Q: The target is an ASCH domain-containing protein from Betaproteobacteria.

Target sequence: MDKLATYVGAIHGQPSAVKIVGVETKRESWSDQGFDVDRQETVYSFDNGVVIRRVVELDDFPADLACAECWINYDVIEHGRGRTVSPSSKSFDNACRETFWLKFHSEPRV

Starting minibinder: QSEQELKKEMVLLRVDRYFRRIFRRIDKGELTEENFLELYANFLYDNKPKIKDFTEKDLKEYYSLMEKYKKEVLEKFKKKQ

Predicted complex (target, then binder):
């Protein structure tokens, strides 16, 4: 069983046993209640057949938060042959939470 | 309109916008019930500093709205099954 965090680490440029071999990005923007929303969808293909979709949405609403609101979603589109990537879906509403989650699941324990 | 009333209105508008995004992401198949419940808990935690000086009336309004939206989201997940 593979950890999703291993693939997310590779997406962020961390050293990893898996390699990105394909990247396809789509971008959209719209206005919602007078605030701009930017959406970026990126599909990552890995050398072991895993395919992961990352969606990032930014809202320019002035929320005055310590960590700016940034909606980040990961979905495993393809697990690859003979493996299961877990969790198969993960969501964050700011980048600080993604960063903490990645550090927690990527650091050696013991 | 007082500074406190403006602060309350901004907090409540952010709640509305937060859940508007949740509903859209559910419609797109991008959010699971499990991931929503985690986001909801984190959102409640993140808002605590912003509501700590709310009156009892304003706190009741805020939590009532949060609970209303939570129920609507959970009903939406039930209907998609």
């Amino acid at each position: 069983m593979d950890k999703l965090a291993t693939y997310v680490g590779a997406i962020h440029g961390q050293p990893s046993a898996v390699k990105i071999v394909g990247v396809e990005t789509k971008r959209e923007s719209w206005s919602d209640q007078g605030f701009d929303v930017d959406r970026q969808e990126t599909v990552y293909s890995f050398d072991n057949g895993v395919v992961i979709r990352r969606v990032v949405e930014l809202d320019d609403f002035p929320a005055d938060l310590a960590c700016a609101e940034c909606w980040i979603n990961y979905d495993v589109i393809e697990h690859g042959r003979g493996r299961t990537v877990s969790p198969s879906s993960k969501s964050f509403d700011n980048a600080c939470r993604e960063t903490f989650w990645l550090k927690f699941h990527s650091e050696p324990r013991v | 309109q007082s500074e406190q009333e403006l602060k309350k209105e901004m907090v409540l508008l952010r709640v509305d916008r937060y859940f508007r995004r949740i509903f859209r992401r559910i419609d797109k198949g991008e959010l699971t019930e499990e991931n929503f419940l985690e986001l909801y808990a984190n959102f409640l935690y993140d808002n605590k500093p912003k509501i700590k000086d709310f009156t009892e009336k304003d706190l009741k309004e805020y939590y009532s709205l949060m609970e209303k939206y939570k129920k609507e989201v959970l009903e939406k997940f039930k209907k998609k099954q």

A: Every structure and binding outcome here is a computed prediction, and none comes from measurement.

Q: Does R14->G/R20->N tend to improve or spoil binding?

A: It is predicted to spoil it. In the binder's first helix, R14 lies against target F61, A63 and L65 and pairs with E69, while R20 pairs with target D32. The small, neutral replacements forfeit both salt bridges, a likely cost on this acidic surface. The start remains the parent sequence until a variant beats it.

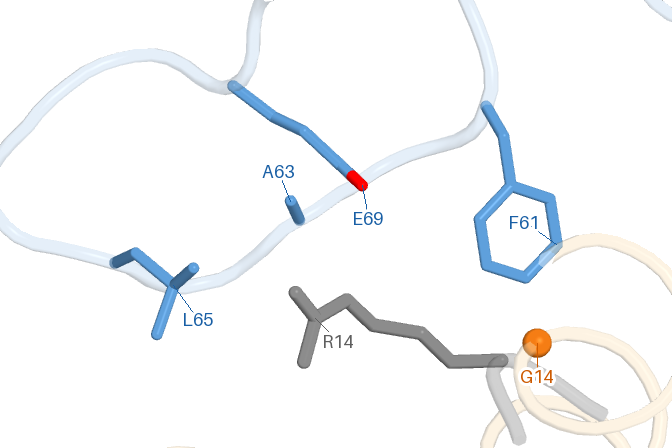
R14->G near target F61, A63, L65 and E69, with the old side chain gray, the new orange and target residues blue. These views use one predicted model apiece and draw its polar contacts as dashes; the text follows the consensus of the predictions, so the two can differ.

Q: With R14->F/L31->Q/N35->L/E38->A, is binding tightened or loosened?

A: Greatly loosened, in the model. F14 touches target F61 but cannot form a salt bridge. In the second helix, L35 drops the hydrogen bond to target S89, and A38 the bridge to target K90. Loop position 31 had little contact to lose. The polar losses may add up.

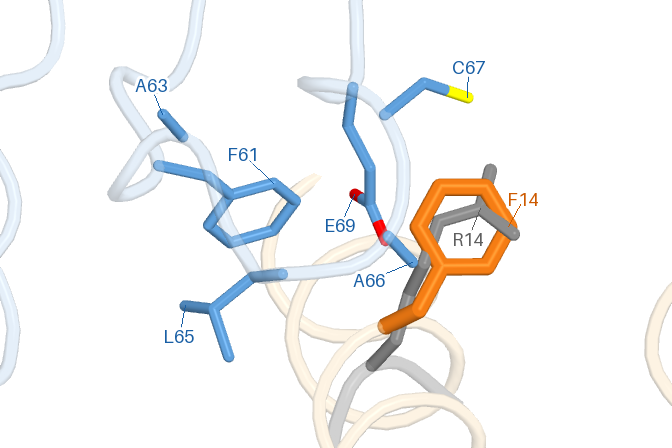
R14->F near target F61, A63, L65 and E69.

Q: Tell me whether L13->F/R21->L/L39->Y/D46->H gains or loses affinity.

A: It loses much predicted affinity, and cannot be placed reliably. The mutations remove R21's bridges to target E57, D59 and E69 and D46's to target R97. They also enlarge two leucines resting on target F61 and S91 to D93. The blame cannot be divided.

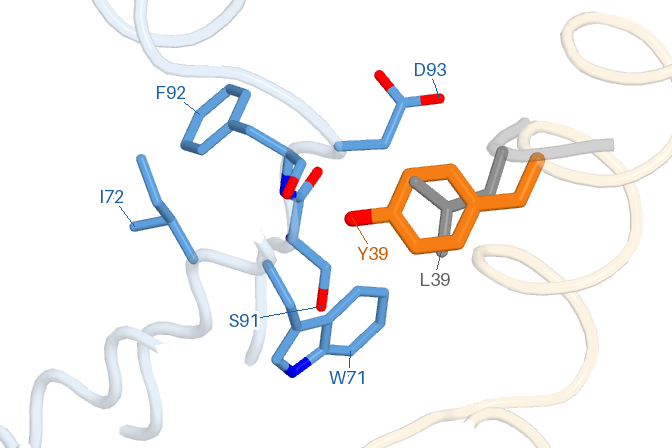
L39->Y near target W71, S91, F92 and D93.

Q: Which direction does affinity move with R14->F/E30->V/T32->F/D46->W?

A: Far downward, as predicted, with no trustworthy complex. Binder R14, E30 and D46 paired with target E69, R39 and R97, which their hydrophobic replacements cannot do. Binder T32, in the loop, only grazed target S89.

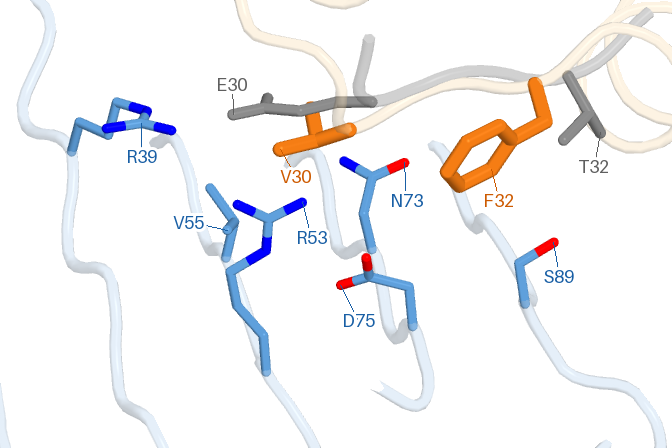
E30->V and T32->F near target R39, V55, N73 and S89.

Q: Would swapping the parent sequence for R14->F/R21->W/R24->D/N42->Q improve our hit?

A: No, a large predicted setback, with the docking uncertain. Three first-helix arginines that paired with target E57, D59 and E69 disappear, and D24 may repel target E57. The milder change at binder 42, beside target R97, cannot be judged separately.

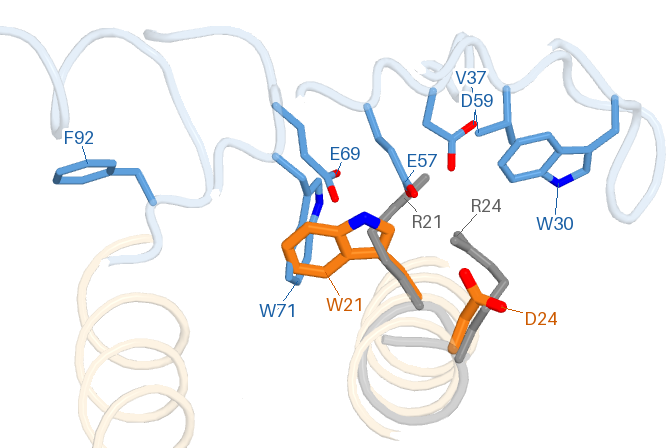
R21->W and R24->D, laid onto the parent's pose, near target W30, E57, D59 and W71.

Q: Does R14->Y/R17->Y tend to improve or spoil binding?

A: Seemingly neither, in the prediction. Y14 keeps contact with target F61 and hydrogen-bonds to E69. Y17 gives up bridges to target D32 and D59 but lies against F35 and F61. Tyrosine's ring and hydroxyl may compensate on this partly aromatic, partly acidic patch.

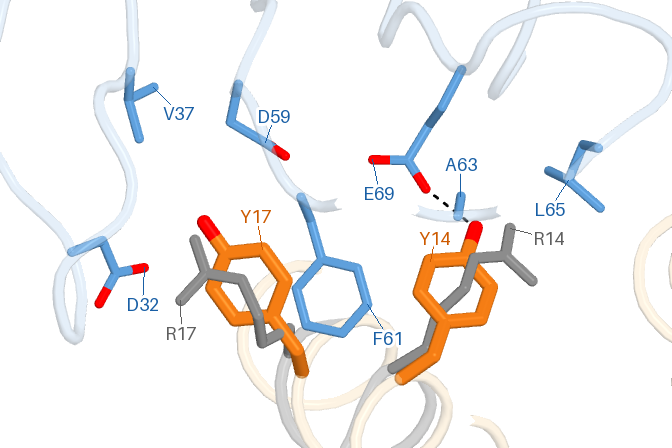
R14->Y and R17->Y near target D32, D59, F61 and E69.

Q: With R17->Y/N42->F, is binding tightened or loosened?

A: Loosened, by the look of the model. Y17 again loses the bridges, though it hydrogen-bonds to target D59, and F42 touches target R97 as asparagine did. The contacts do not explain why this pair fares worse than the two tyrosines.

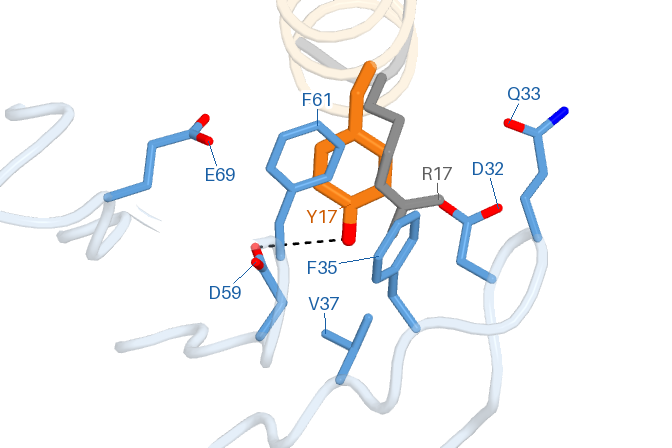
R17->Y near target D32, F35, D59 and F61.

Q: Does M10->I/N42->E/D46->E/K50->D gain or lose affinity?

A: It loses predicted affinity heavily. I10 still meets target F61, and both glutamates pair with target R97, but E42 also approaches target D93. D50 loses lysine's hydrogen bonds to the backbone of target A63 and D64. Extra negative charge may suit this acidic neighborhood poorly.

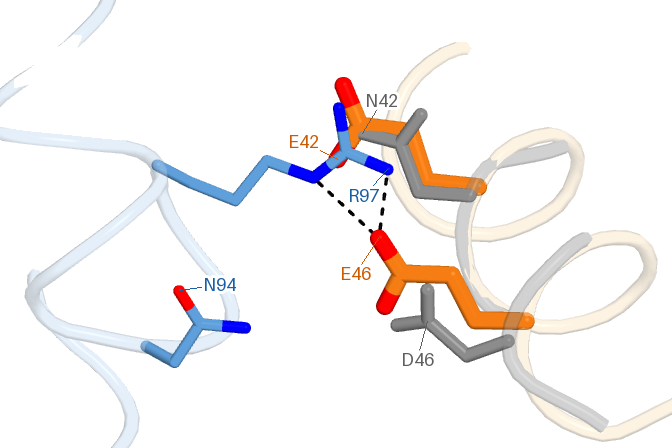
N42->E and D46->E near target N94 and R97.

Q: Which way does affinity move with R17->E/R25->P?

A: Sharply downward, by computation, and no dependable binding mode emerges. E17 would face target D32 and D59 with like charge. Proline removes R25's contact with target W71 and N73 and may distort the first helix. Either could suffice.

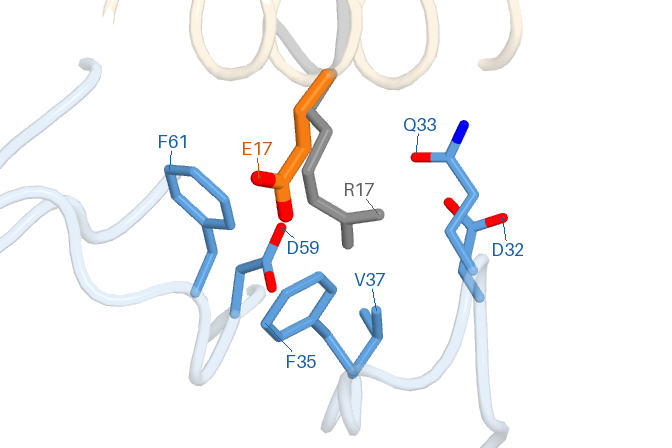
R17->E, laid onto the parent's pose, near target D32, Q33, D59 and F61.

Q: Would R24->Y/L39->K improve on the parent sequence?

A: No, a predicted setback. Y24 stays against target W30 but loses the bridge to E57. Binder K39 gains a bridge to target D93 while leaving S91 and F92. Since position 24 is tolerant in itself only if its lost bridge is cheap, the cause stays open, though a charge may replace leucine's packing poorly.

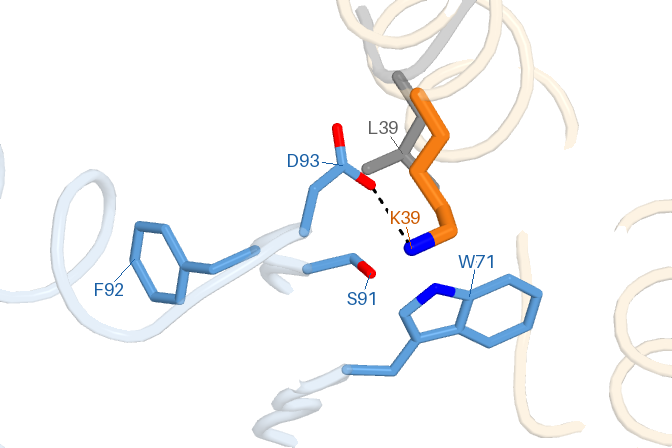
L39->K near target W71, S91, F92 and D93.

Q: Does L13->F/Y18->L/E30->L/L39->I tend to improve or spoil binding?

A: It is predicted to spoil it badly. F13 keeps target F61, but L18 loses the hydrogen bond to target D93, and I39 trades target S91 to D93 for W71. L30 gives up the bridge to target R39 and makes only faint contact. The thinner coverage around target D93 may matter.

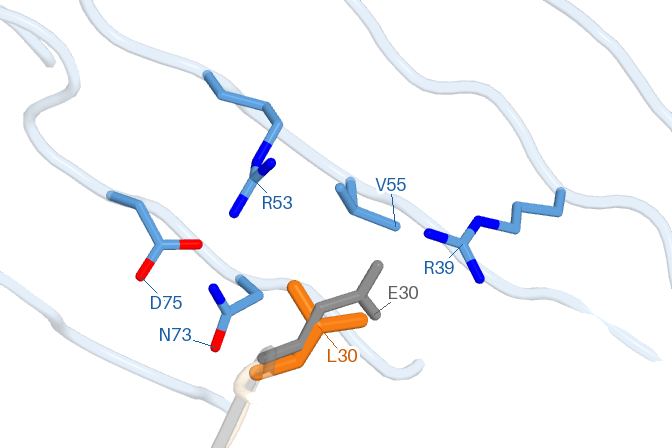
E30->L near target R39, V55 and N73.

Q: With R25->W/N42->W, is binding tightened or loosened?

A: Tightened, in the model. R25 touched target W71 and N73; W25 also reaches target I72 and E57, hydrogen-bonding to the latter. W42 lies against target R97, as asparagine did. Broad rings plausibly cover these surfaces better. Both mutations enter the parent sequence.

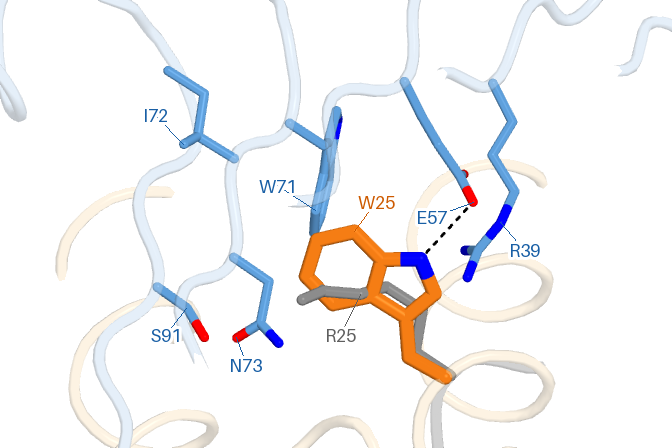
R25->W near target E57, W71, I72 and N73.

Q: Does R14->G/Y18->R/W25->F/E30->L gain or lose affinity?

A: Neither; predicted affinity is about unchanged. G14 loses the bridge to target E69, and F25 loses target I72 and the hydrogen bond to E57. Meanwhile R18 pairs with target D93, L30 meets target V55, and binder R17 picks up target E69. Gains may offset losses, and the parent sequence stays.

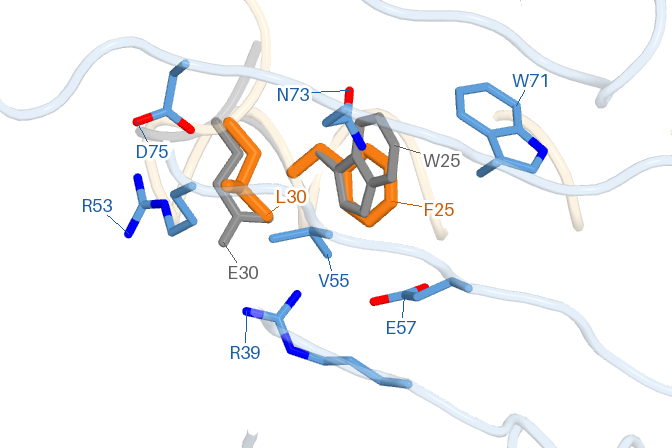
W25->F and E30->L near target V55, E57, W71 and N73.

Q: Which direction does affinity move with R17->L/Y18->D/R20->V/L39->M?

A: Steeply downward, as modelled, with no credible placement. Both binder arginines that paired with target D32 are gone, and D18 replaces a ring on target W71 with an acid near D93. These probably matter more than the conservative M39, though nothing isolates them.

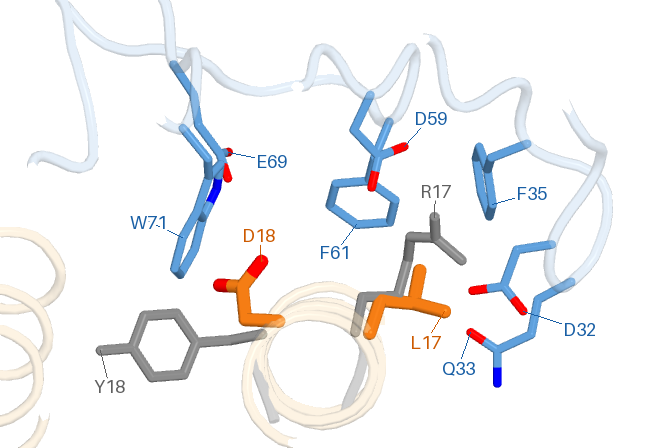
R17->L and Y18->D, laid onto the parent's pose, near target D32, D59 and W71.

Q: Would Y18->W/W42->N improve our hit?

A: No, a setback in the prediction. W18 still touches target W71, and N42 target R97, so the contacts leave it unexplained. Tryptophan at 42 may have been helping, or tryptophan at 18 may fit poorly.

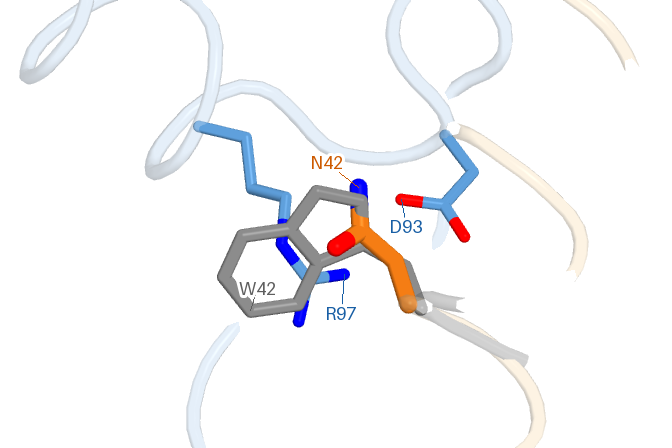
W42->N near target D93 and R97.

Q: Does I22->A/K28->E/E30->L/K50->V tend to improve or spoil binding?

A: It is predicted to improve it. At the end of the first helix, E28 turns a like-charge encounter with target R39 into a salt bridge. L30 removes an acid near target E41 and E57, meets V55 and keeps its backbone hydrogen bond to N73. A22 still touches target W71, and position 50 remains marginal. E28 may usefully take over E30's pairing with target R39, which the earlier L30 variants left unreplaced. All four mutations join the parent sequence.

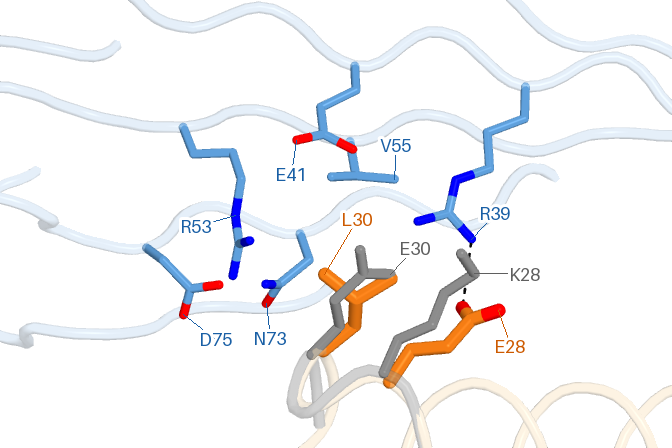
K28->E and E30->L near target R39, E41, V55 and N73.

Q: With M10->L/R17->L/R21->M/F43->W, is binding tightened or loosened?

A: Much loosened, by the look of the prediction. L17 and M21 keep touching target aromatics but lose their bridges to target D32, E57, D59 and E69. L10 loses target F61 and P62. W43 adds contact with target W71 and a hydrogen bond to D93, apparently too little to compensate.

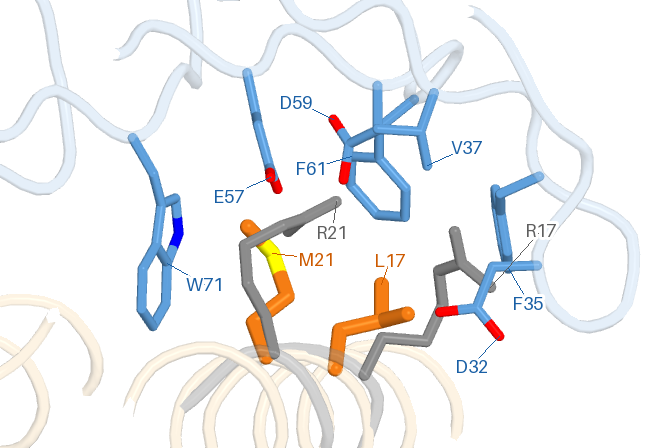
R17->L and R21->M near target D32, E57, D59, F61 and W71.

Q: Does R24->N/E38->D gain or lose affinity?

A: Neither; predicted affinity stays about level. D38 keeps the bridge to target K90. N24 loses target W30 and E57 but also escapes the like charge of target R39, which may balance out. The parent sequence stays.

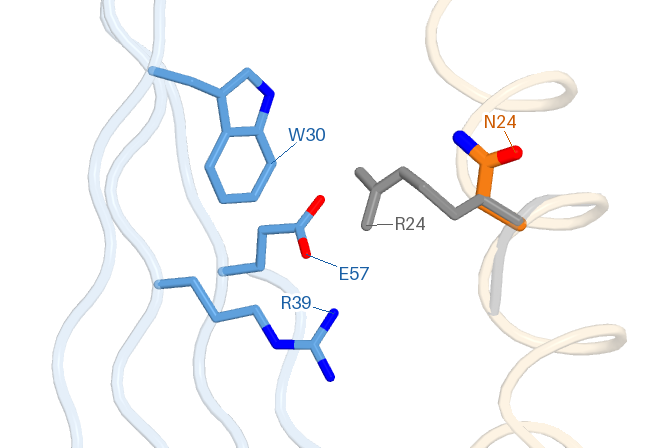
R24->N near target W30, R39 and E57.

Q: Which design is best overall?

A: The one carrying I22->A/R25->W/K28->E/E30->L/N42->W/K50->V, predicted to bind far better than the start, with a confidently modelled interface.

Final sequence: QSEQELKKEMVLLRVDRYFRRAFRWIDEGLLTEENFLELYAWFLYDNKPVIKDFTEKDLKEYYSLMEKYKKEVLEKFKKKQ

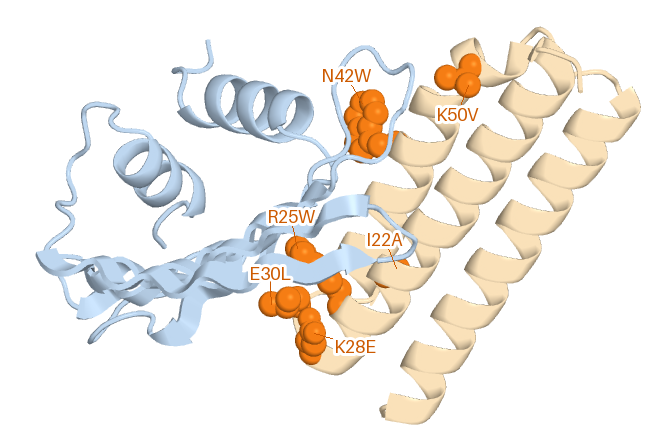
The final complex, with the target pale blue, the binder pale orange and side chains that differ from the start as orange spheres.

Q: What does this target want from a binder?

A: The predictions favor a first helix with arginines at 14, 17, 20 and 21, facing target D32, E57, D59 and E69. Every variant replacing R21 fares far worse, whereas tyrosines at 14 and 17 together are tolerated, as is N24 alongside D38.

They also favor hydrophobic cover: binder M10 and L13 on target F61, Y18 and W25 around target W71, L30 on target V55, L39 on target F92 and W42 against target R97. Acids at binder 28, 38 and 46 suit target R39, K90 and R97.

They disfavor acids facing the target's acidic patches, stripping several salt bridges at once, and probably proline within the first helix. Because the mutations came in groups, each single-position preference remains an inference.